A phenylalanine on a strand of the sulfur carrier protein ThiS, from the PVC group, offers an aromatic ring to a binder. It shares the site with isoleucines, a methionine and a loop carrying both positive and negative charges.

Target sequence: MPKVILNGKETEFAEGENLQSFLRSRKPGVKNLIIEWNGKILTEKDPLETFTLKDGDTLNLFSMVGGG

Starting minibinder, 90 residues: QNFYIFSRKELQRAERRFKIVMIYLYKELFPDATSEEALEFLKDHGLYDEYFPKFIERLRKYPTPPSDKELVRVANNALKNVKDKILELQ

This is the structural model for those sequences.
């Protein structure tokens, strides 16, 4: 079972799943998302469908919603 | 001051969150930039050194170590004018 470390918690993903598919299924409707993938900072404007998840990847997500 | 209230680990965690918010704000202006390019620009033009102390000063007002979510919020507040500064350098 391939897993990523999503905000410090192991989370299963389908073999060959890309980052866009993963985020849409697990974090639907989240806007203004900061994505840290294996130390790389991505936004919704990056081609997320081109980034294939690997077993053991680290993924940290932060929302800028809420002002401040 | 309040530096000794935050452990080395907490300060490293806080700085990591500050960096990701800076990179995110840069990439909002320049979506094709890599994280490395964004951070290099911010450091080379003195913006990292200008804003990091402002972020740290805001954290000193917290009675306990802030959560990751709070760190991102505080960083965003400290960096509210950074996009304007980036555009002035263009």
């Amino acid at each position: 079972m391939p897993k990523v470390i999503l905000n410090g918690k192991e989370t299963e993903f389908a073999e060959g799943e890309n980052l866009q598919s993963f985020l849409r299924s697990r974090k639907p409707g989240v806007k203004n998302l900061i994505i840290e993938w294996n130390g790389k900072i991505l936004t919704e404007k990056d081609p997320l469908e081109t980034f294939t998840l690997k077993d053991g990847d680290t993924l940290n997500l932060f929302s800028m919603v809420g002002g401040g | 001051q309040n530096f000794y209230i935050f452990s080395r680990k907490e300060l490293q965690r806080a700085e990591r969150r500050f960096k990701i918010v800076m990179i995110y704000l840069y990439k909002e202006l320049f979506p094709d930039a890599t994280s490395e390019e964004a951070l290099e620009f911010l450091k080379d033009h003195g913006l990292y050194d200008e804003y990091f102390p402002k972020f740290i000063e805001r954290l000193r007002k917290y009675p306990t170590p802030p959560s990751d979510k709070e760190l991102v919020r505080v960083a965003n507040n400290a960096l509210k004018n950074v996009k304007d500064k980036i555009l002035e350098l263009q």

All structures and binding effects described here come from computational prediction, with no laboratory measurement behind them.

At the start, the binder's helix 1 lies across target I34 and I41 and reaches the loop bearing T43, K45 and D46. Helix 2 also meets target I41, and helix 4 rests on target F62 and M64. All mutations are in the binder, and each variant is compared with the parent sequence, the best design so far.

## V72A + R73K

Would V72A + R73K loosen the binder's grip? Yes, its predicted grip loosens greatly. In the parent, V72 on helix 4 sits against target F62, while R73 has no steady partner. The variant cannot be placed with confidence. Alanine may be too short to reach the ring, though the two mutations' effects cannot be separated.

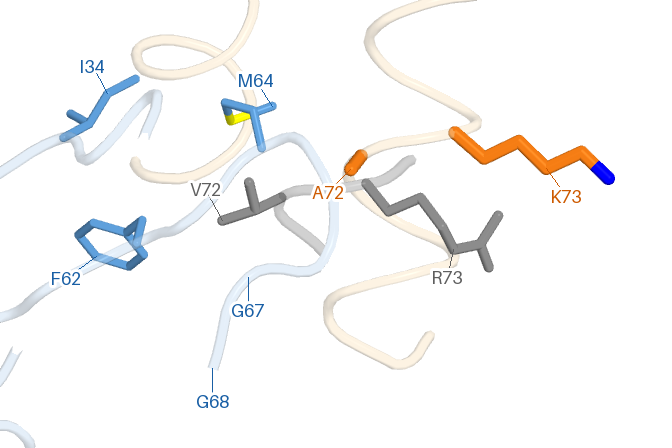
V72A + R73K near target F62 and M64, with old side chains in gray, new ones in orange and target residues in blue. Dashes in these pictures mark polar contacts in a single prediction; the text goes by what most predictions agree on, which may be fewer bonds.

## I20R + S35D

Would dropping I20R + S35D mean missing a better binder? No, predicted binding declines steeply. Binder I20 normally covers target I34 and I41, and binder S35 hydrogen-bonds to the I41 backbone. No reliable pose emerges, perhaps because charges are costly to bury beside this nonpolar patch.

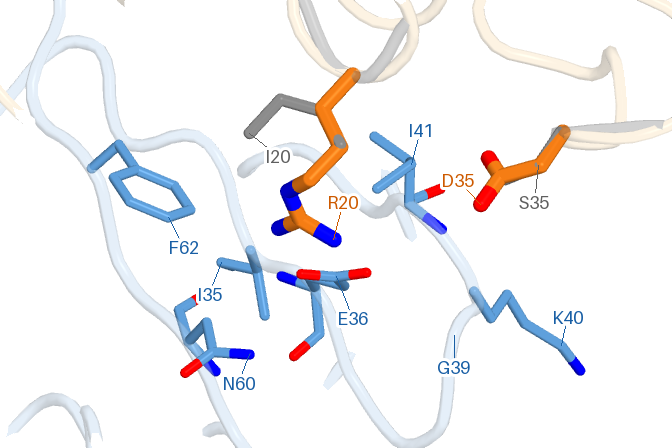
I20R + S35D laid onto the parent's pose, near target E36, I41 and F62.

## I20W + K27R

Would I20W + K27R outcompete the parent sequence? No, it is expected to lose. The mutations replace the isoleucine over target I34 and I41 and the lysine that touches target T43 and forms a salt bridge with D46. Arginine keeps the charge, so tryptophan's bulk is a possible cause, but the new pose is uncertain and either could contribute.

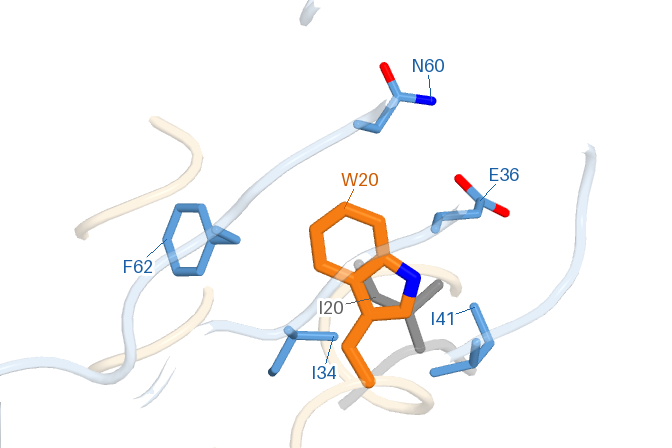
I20W beside target I34, I41 and F62.

## D68M

Is binding lost with D68M? Yes, modelled binding declines. D68 on helix 4 only grazes target F62. Methionine might seem a better partner for an aromatic ring, yet the variant finds no convincing placement, and that faint contact does not explain why.

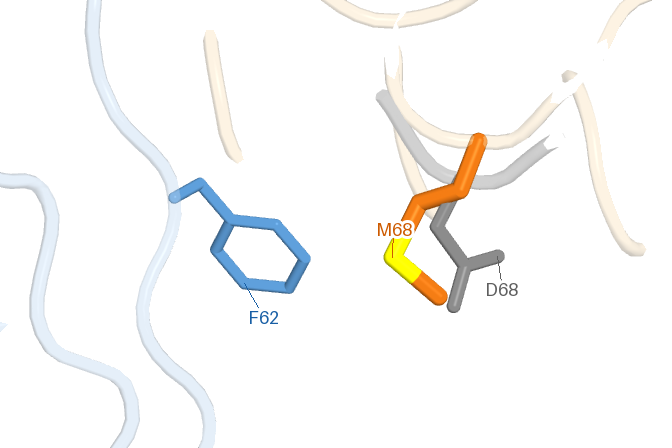
D68M beside target F62.

## D68N

Does binding rise after D68N? No, it is predicted to fall. Asparagine keeps roughly the shape of the aspartate near target F62 but removes its charge, and the pose becomes doubtful. Size alone appears insufficient here.

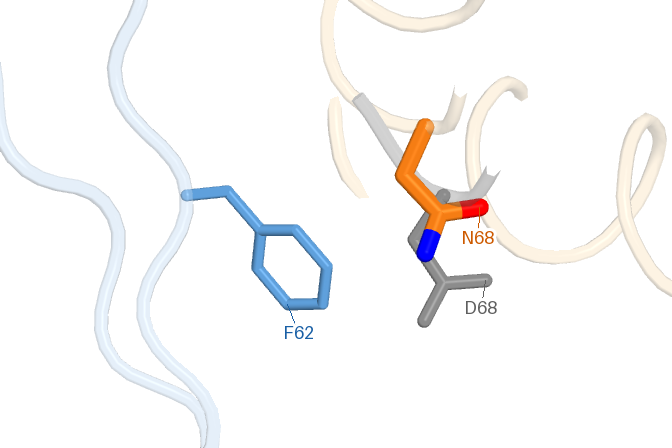
D68N near target F62.

## I23Y

If I23Y were made, would the binder lose grip? Yes, its computed grip is much weaker. I23 on helix 1 rests against target I41, pairing two branched hydrocarbon side chains. Tyrosine's large ring and polar tip may not fit that space, although there is no dependable pose to confirm it.

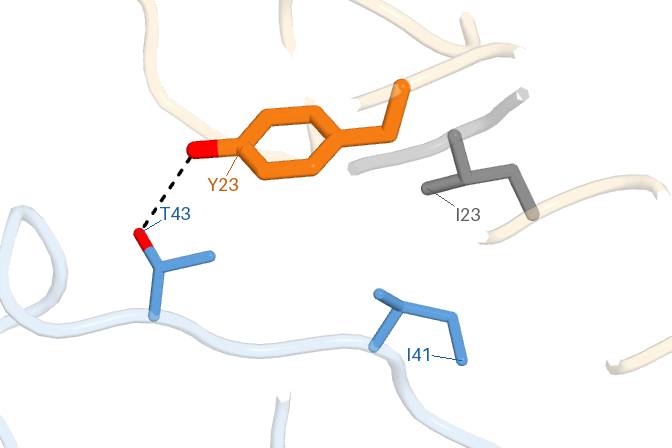
I23Y beside target I41 and T43.

## R17A

Would leaving out R17A mean overlooking a better binder? No, it is predicted to bind about the same. R17 on helix 1 leans on target F62, whereas alanine makes no lasting contact. That packing seems to contribute little in this parent, which is retained.

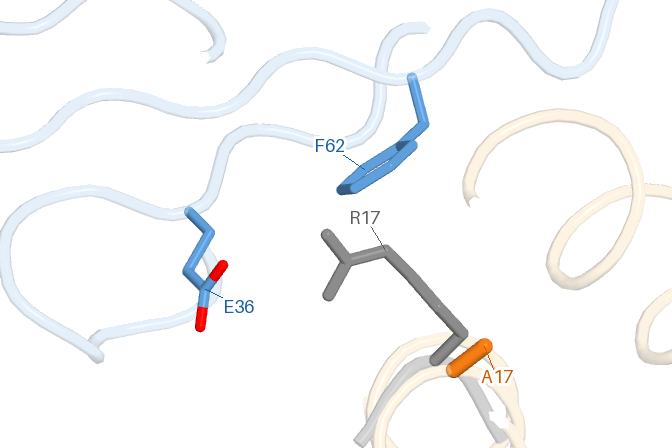
R17A near target E36 and F62.

## I20Q + N76H

Would I20Q + N76H beat the parent sequence to the target? No, it is expected to lose by a wide margin. Glutamine puts a polar amide where isoleucine covered target I34 and I41, and histidine puts a ring where N76 on helix 4 met target M64. Either might disturb packing, and the new arrangement is unresolved.

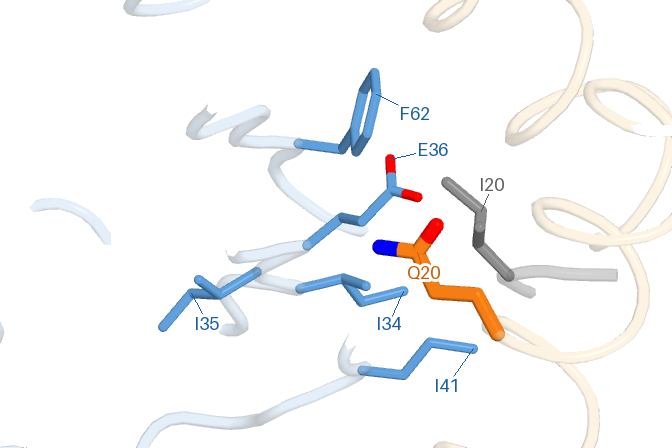
I20Q near target I34, I41 and F62.

## D68L

Does D68L cost binding? Yes, predicted binding drops. Aspartate's glancing contact with target F62 gives way to an uncertain pose. As with methionine, offering the ring a nonpolar neighbor from this position does not help.

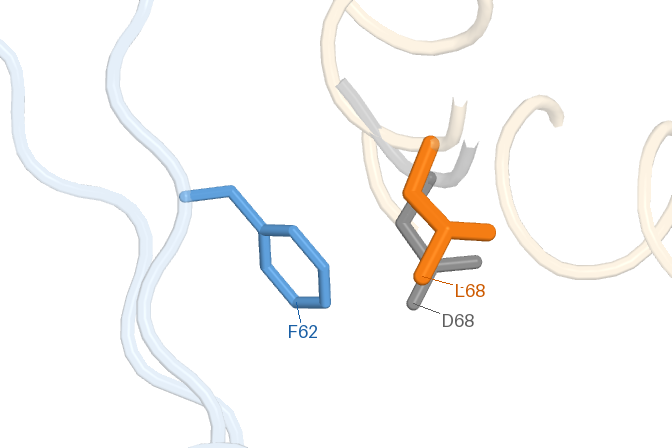
D68L next to target F62.

## K27E

Does K27E raise binding? No, computed binding falls sharply. K27 on helix 1 lies against target T43 and pairs with the negative D46. In the parent's orientation, glutamate would probably turn that attraction into repulsion, and the variant has no trustworthy pose of its own.

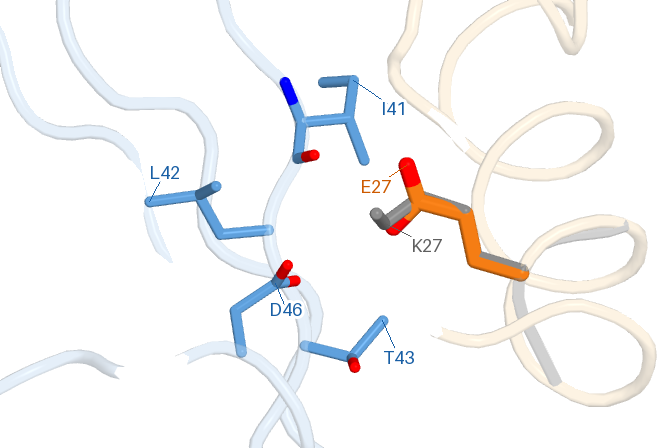
K27E laid onto the parent's pose, near target T43 and D46.

## R73N + N76D

Would R73N + N76D weaken the binder's hold? Yes, the predicted hold weakens. Binder R73 has no stable contact, while N76 touches target M64. Together the mutations make helix 4 more negative and put a charge beside a nonpolar side chain. That may be unfavorable, but the variant's placement is too uncertain to tell.

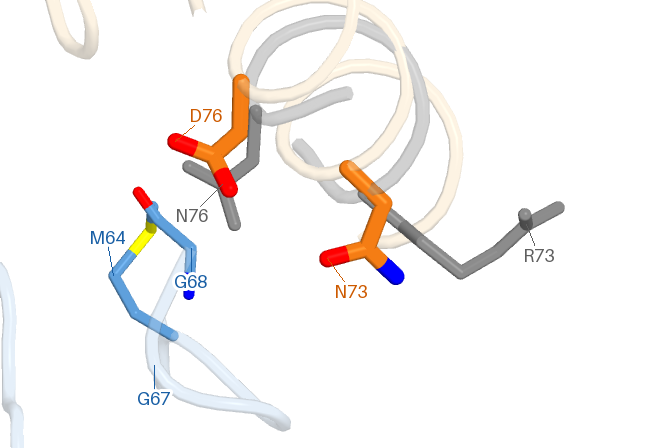
R73N + N76D near target M64, G67 and G68.

## K27E + E28P

Would discarding K27E + E28P mean losing a better binder? No, predicted binding is about level with the parent's. The salt bridge to target D46 disappears, E27 only brushes target T43 and K45, and proline loses E28's faint contact with K45.

The binder also shifts. Its R16 now meets target G39, its K19 meets I41, and its R17 forms a salt bridge with E36. Meanwhile binder Y24, P31 and N76 leave target T43, K45 and M64, respectively. Since K27E alone fares so poorly, proline apparently compensates, perhaps by reshaping the end of helix 1. Neither mutation is carried forward.

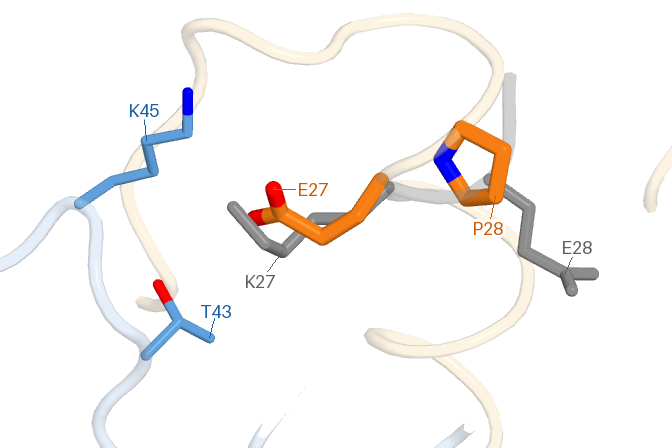
K27E + E28P near target T43 and K45, with the old binder laid onto the new pose.

## D68E

Would D68E outcompete the parent sequence? No, it is predicted to lose. Glutamate keeps the charge near target F62 and adds one carbon, yet leaves the pose unsettled. Aspartate's length and charge may matter together, though the contacts do not show why.

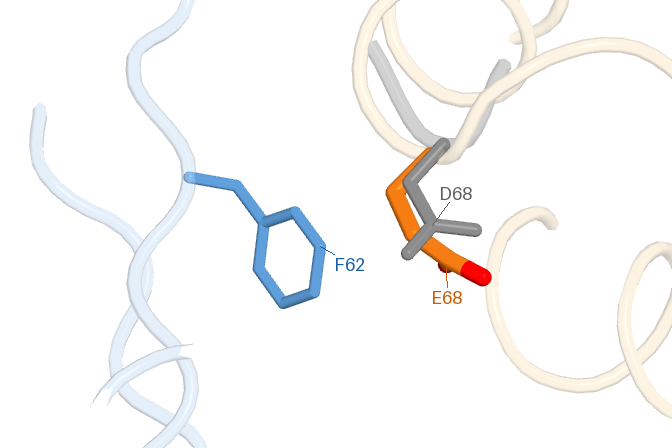
D68E beside target F62.

## Y24F + V72G

Is binding lost with Y24F + V72G? Yes, the predicted loss is large. Binder Y24 spans target I34, T43 and M64, and binder V72 meets F62. One mutation removes a hydroxyl, while the other removes a side chain and may loosen helix 4. With no clear pose, neither can be singled out.

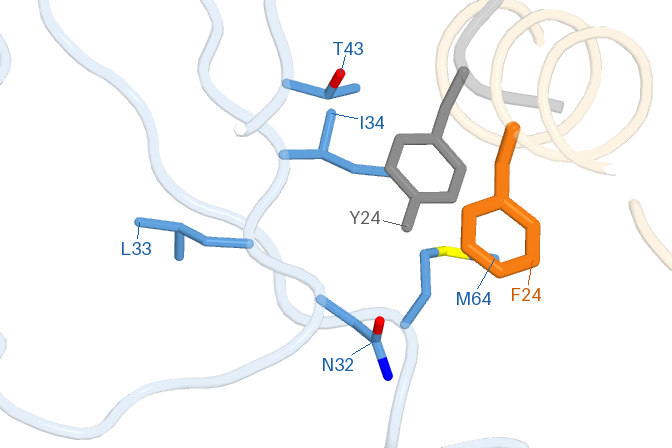
Y24F among target L33, I34, T43 and M64.

## K69Q

Does binding rise after K69Q? Yes, predicted binding rises greatly. K69 on helix 4 has no steady partner, but glutamine rests on target S63 and hydrogen-bonds to its backbone. A neutral amide can both donate and accept hydrogen bonds, which plausibly suits an accessible stretch of strand. Elsewhere, binder R17 gains a salt bridge with target E36, and binder L25 reaches target M64. K69Q joins the parent sequence.

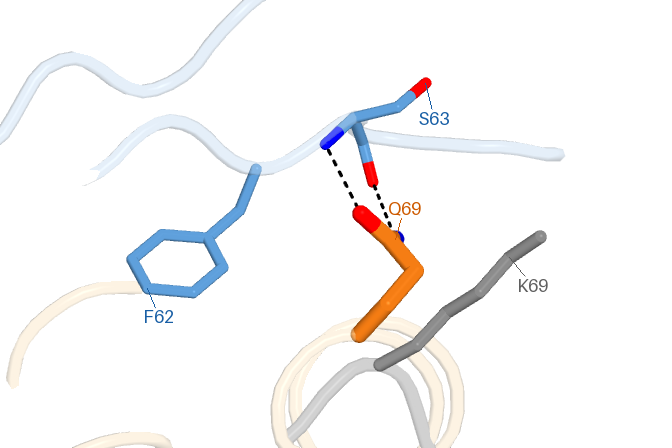
K69Q beside target F62 and S63.

## E10D + I20A

Would E10D + I20A loosen the new parent's grip? No, the modelled grip tightens greatly. Binder position 10 makes no steady contact before or after. In this parent I20 touches target I41 and F62, and alanine keeps only I41. A small, helix-favoring residue may let helix 1 settle more comfortably, but the contacts alone do not explain the gain, and neither mutation is tested separately. Both are carried forward.

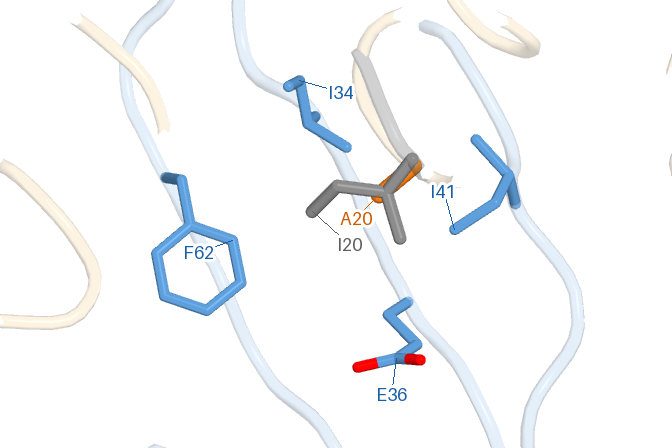
I20A near target I34, I41 and F62.

## R17K + Q69D

Would dropping R17K + Q69D mean missing a better binder? No, predicted binding declines. Lysine still lies against target F62 but loses the salt bridge to E36. Aspartate gives up the hydrogen bond and packing at target S63 and merely skims F62. It is shorter than glutamine and lacks its hydrogen-bond donor, which may matter, though either mutation could account for the decline.

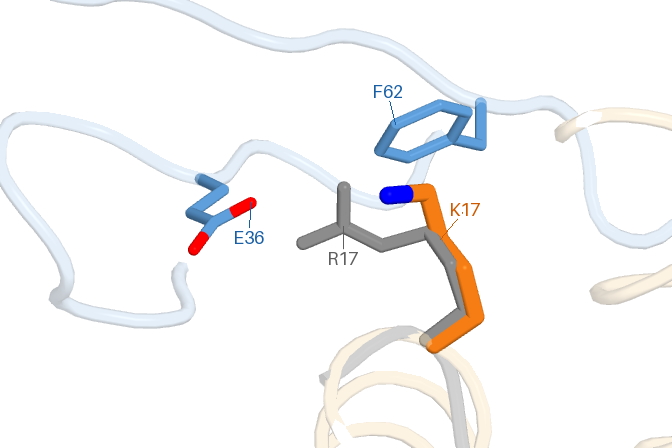
R17K beside target E36 and F62.

## E28M + S35T

Would E28M + S35T outcompete the parent sequence? Plausibly not, as the predictions look evenly matched. E28 hardly reaches target K45, whereas methionine lies against T43 and K45 and makes a backbone hydrogen bond to K45. Threonine preserves serine's hydrogen bond to the target I41 backbone. The added contacts bring no evident benefit, so the parent stays.

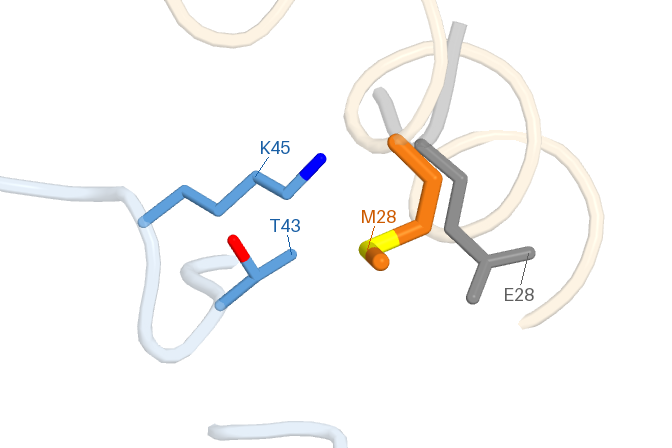
E28M near target T43 and K45.

## K9A + S35T

Is binding lost with K9A + S35T? No, it is predicted to be preserved. Neither lysine nor alanine at binder position 9 steadily contacts the target, and threonine again keeps the bond to the target I41 backbone. Either small hydroxyl side chain seems to serve at position 35. The parent is unchanged.

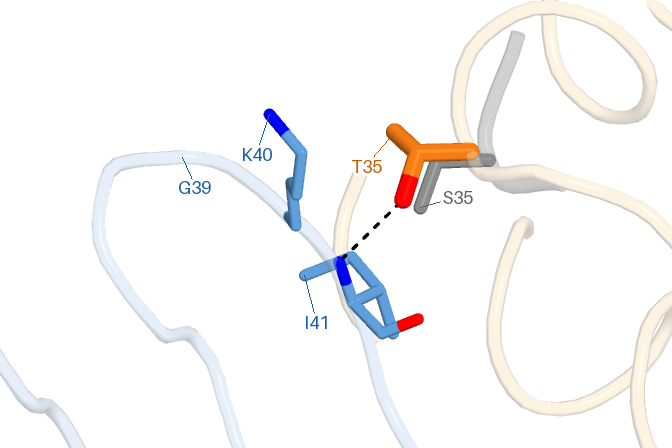
S35T beside target G39, K40 and I41.

## What this target wants

The best design carries E10D + I20A + K69Q and is predicted to bind far better than the start.

Final sequence: QNFYIFSRKDLQRAERRFKAVMIYLYKELFPDATSEEALEFLKDHGLYDEYFPKFIERLRKYPTPPSDQELVRVANNALKNVKDKILELQ

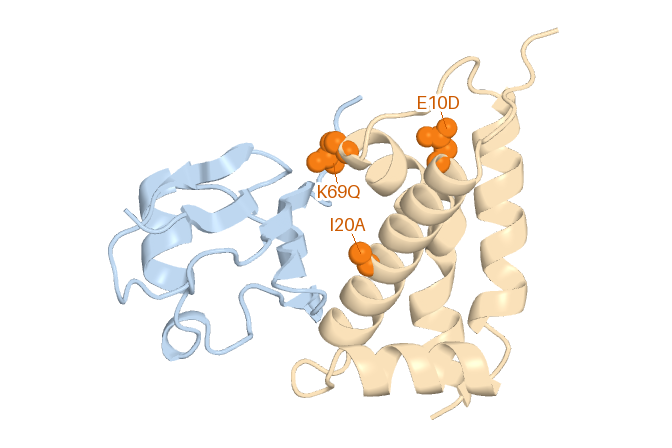
The final complex, with the target in pale blue, the binder in pale orange and the side chains of E10D + I20A + K69Q as orange spheres.

The predictions favor closely fitted packing over the target's nonpolar patch. On helix 1, a small A20 and a branched I23 meet target I41, while the aromatic Y24 spans target L33, I34, T43 and M64. Binder V21, L25 and N76 also surround M64. On helix 4, V72 and D68 lie against target F62, with aspartate preferred at 68 over every replacement tried.

They also favor polar anchors around that patch. The best supported is glutamine at binder position 69, bonded to the target S63 backbone. Serine or threonine at binder position 35 holds the I41 backbone, and the positive binder residues R17 and K27 pair with target E36 and D46, respectively.

The predictions argue against tyrosine at binder position 23 and against reversing the charge at 27 on its own. Paired mutations give less certain warnings against bulky or polar residues at 20, shrinking V72, replacing N76, and aspartate at 35 or 69. Overall, fit appears to matter more than adding contacts.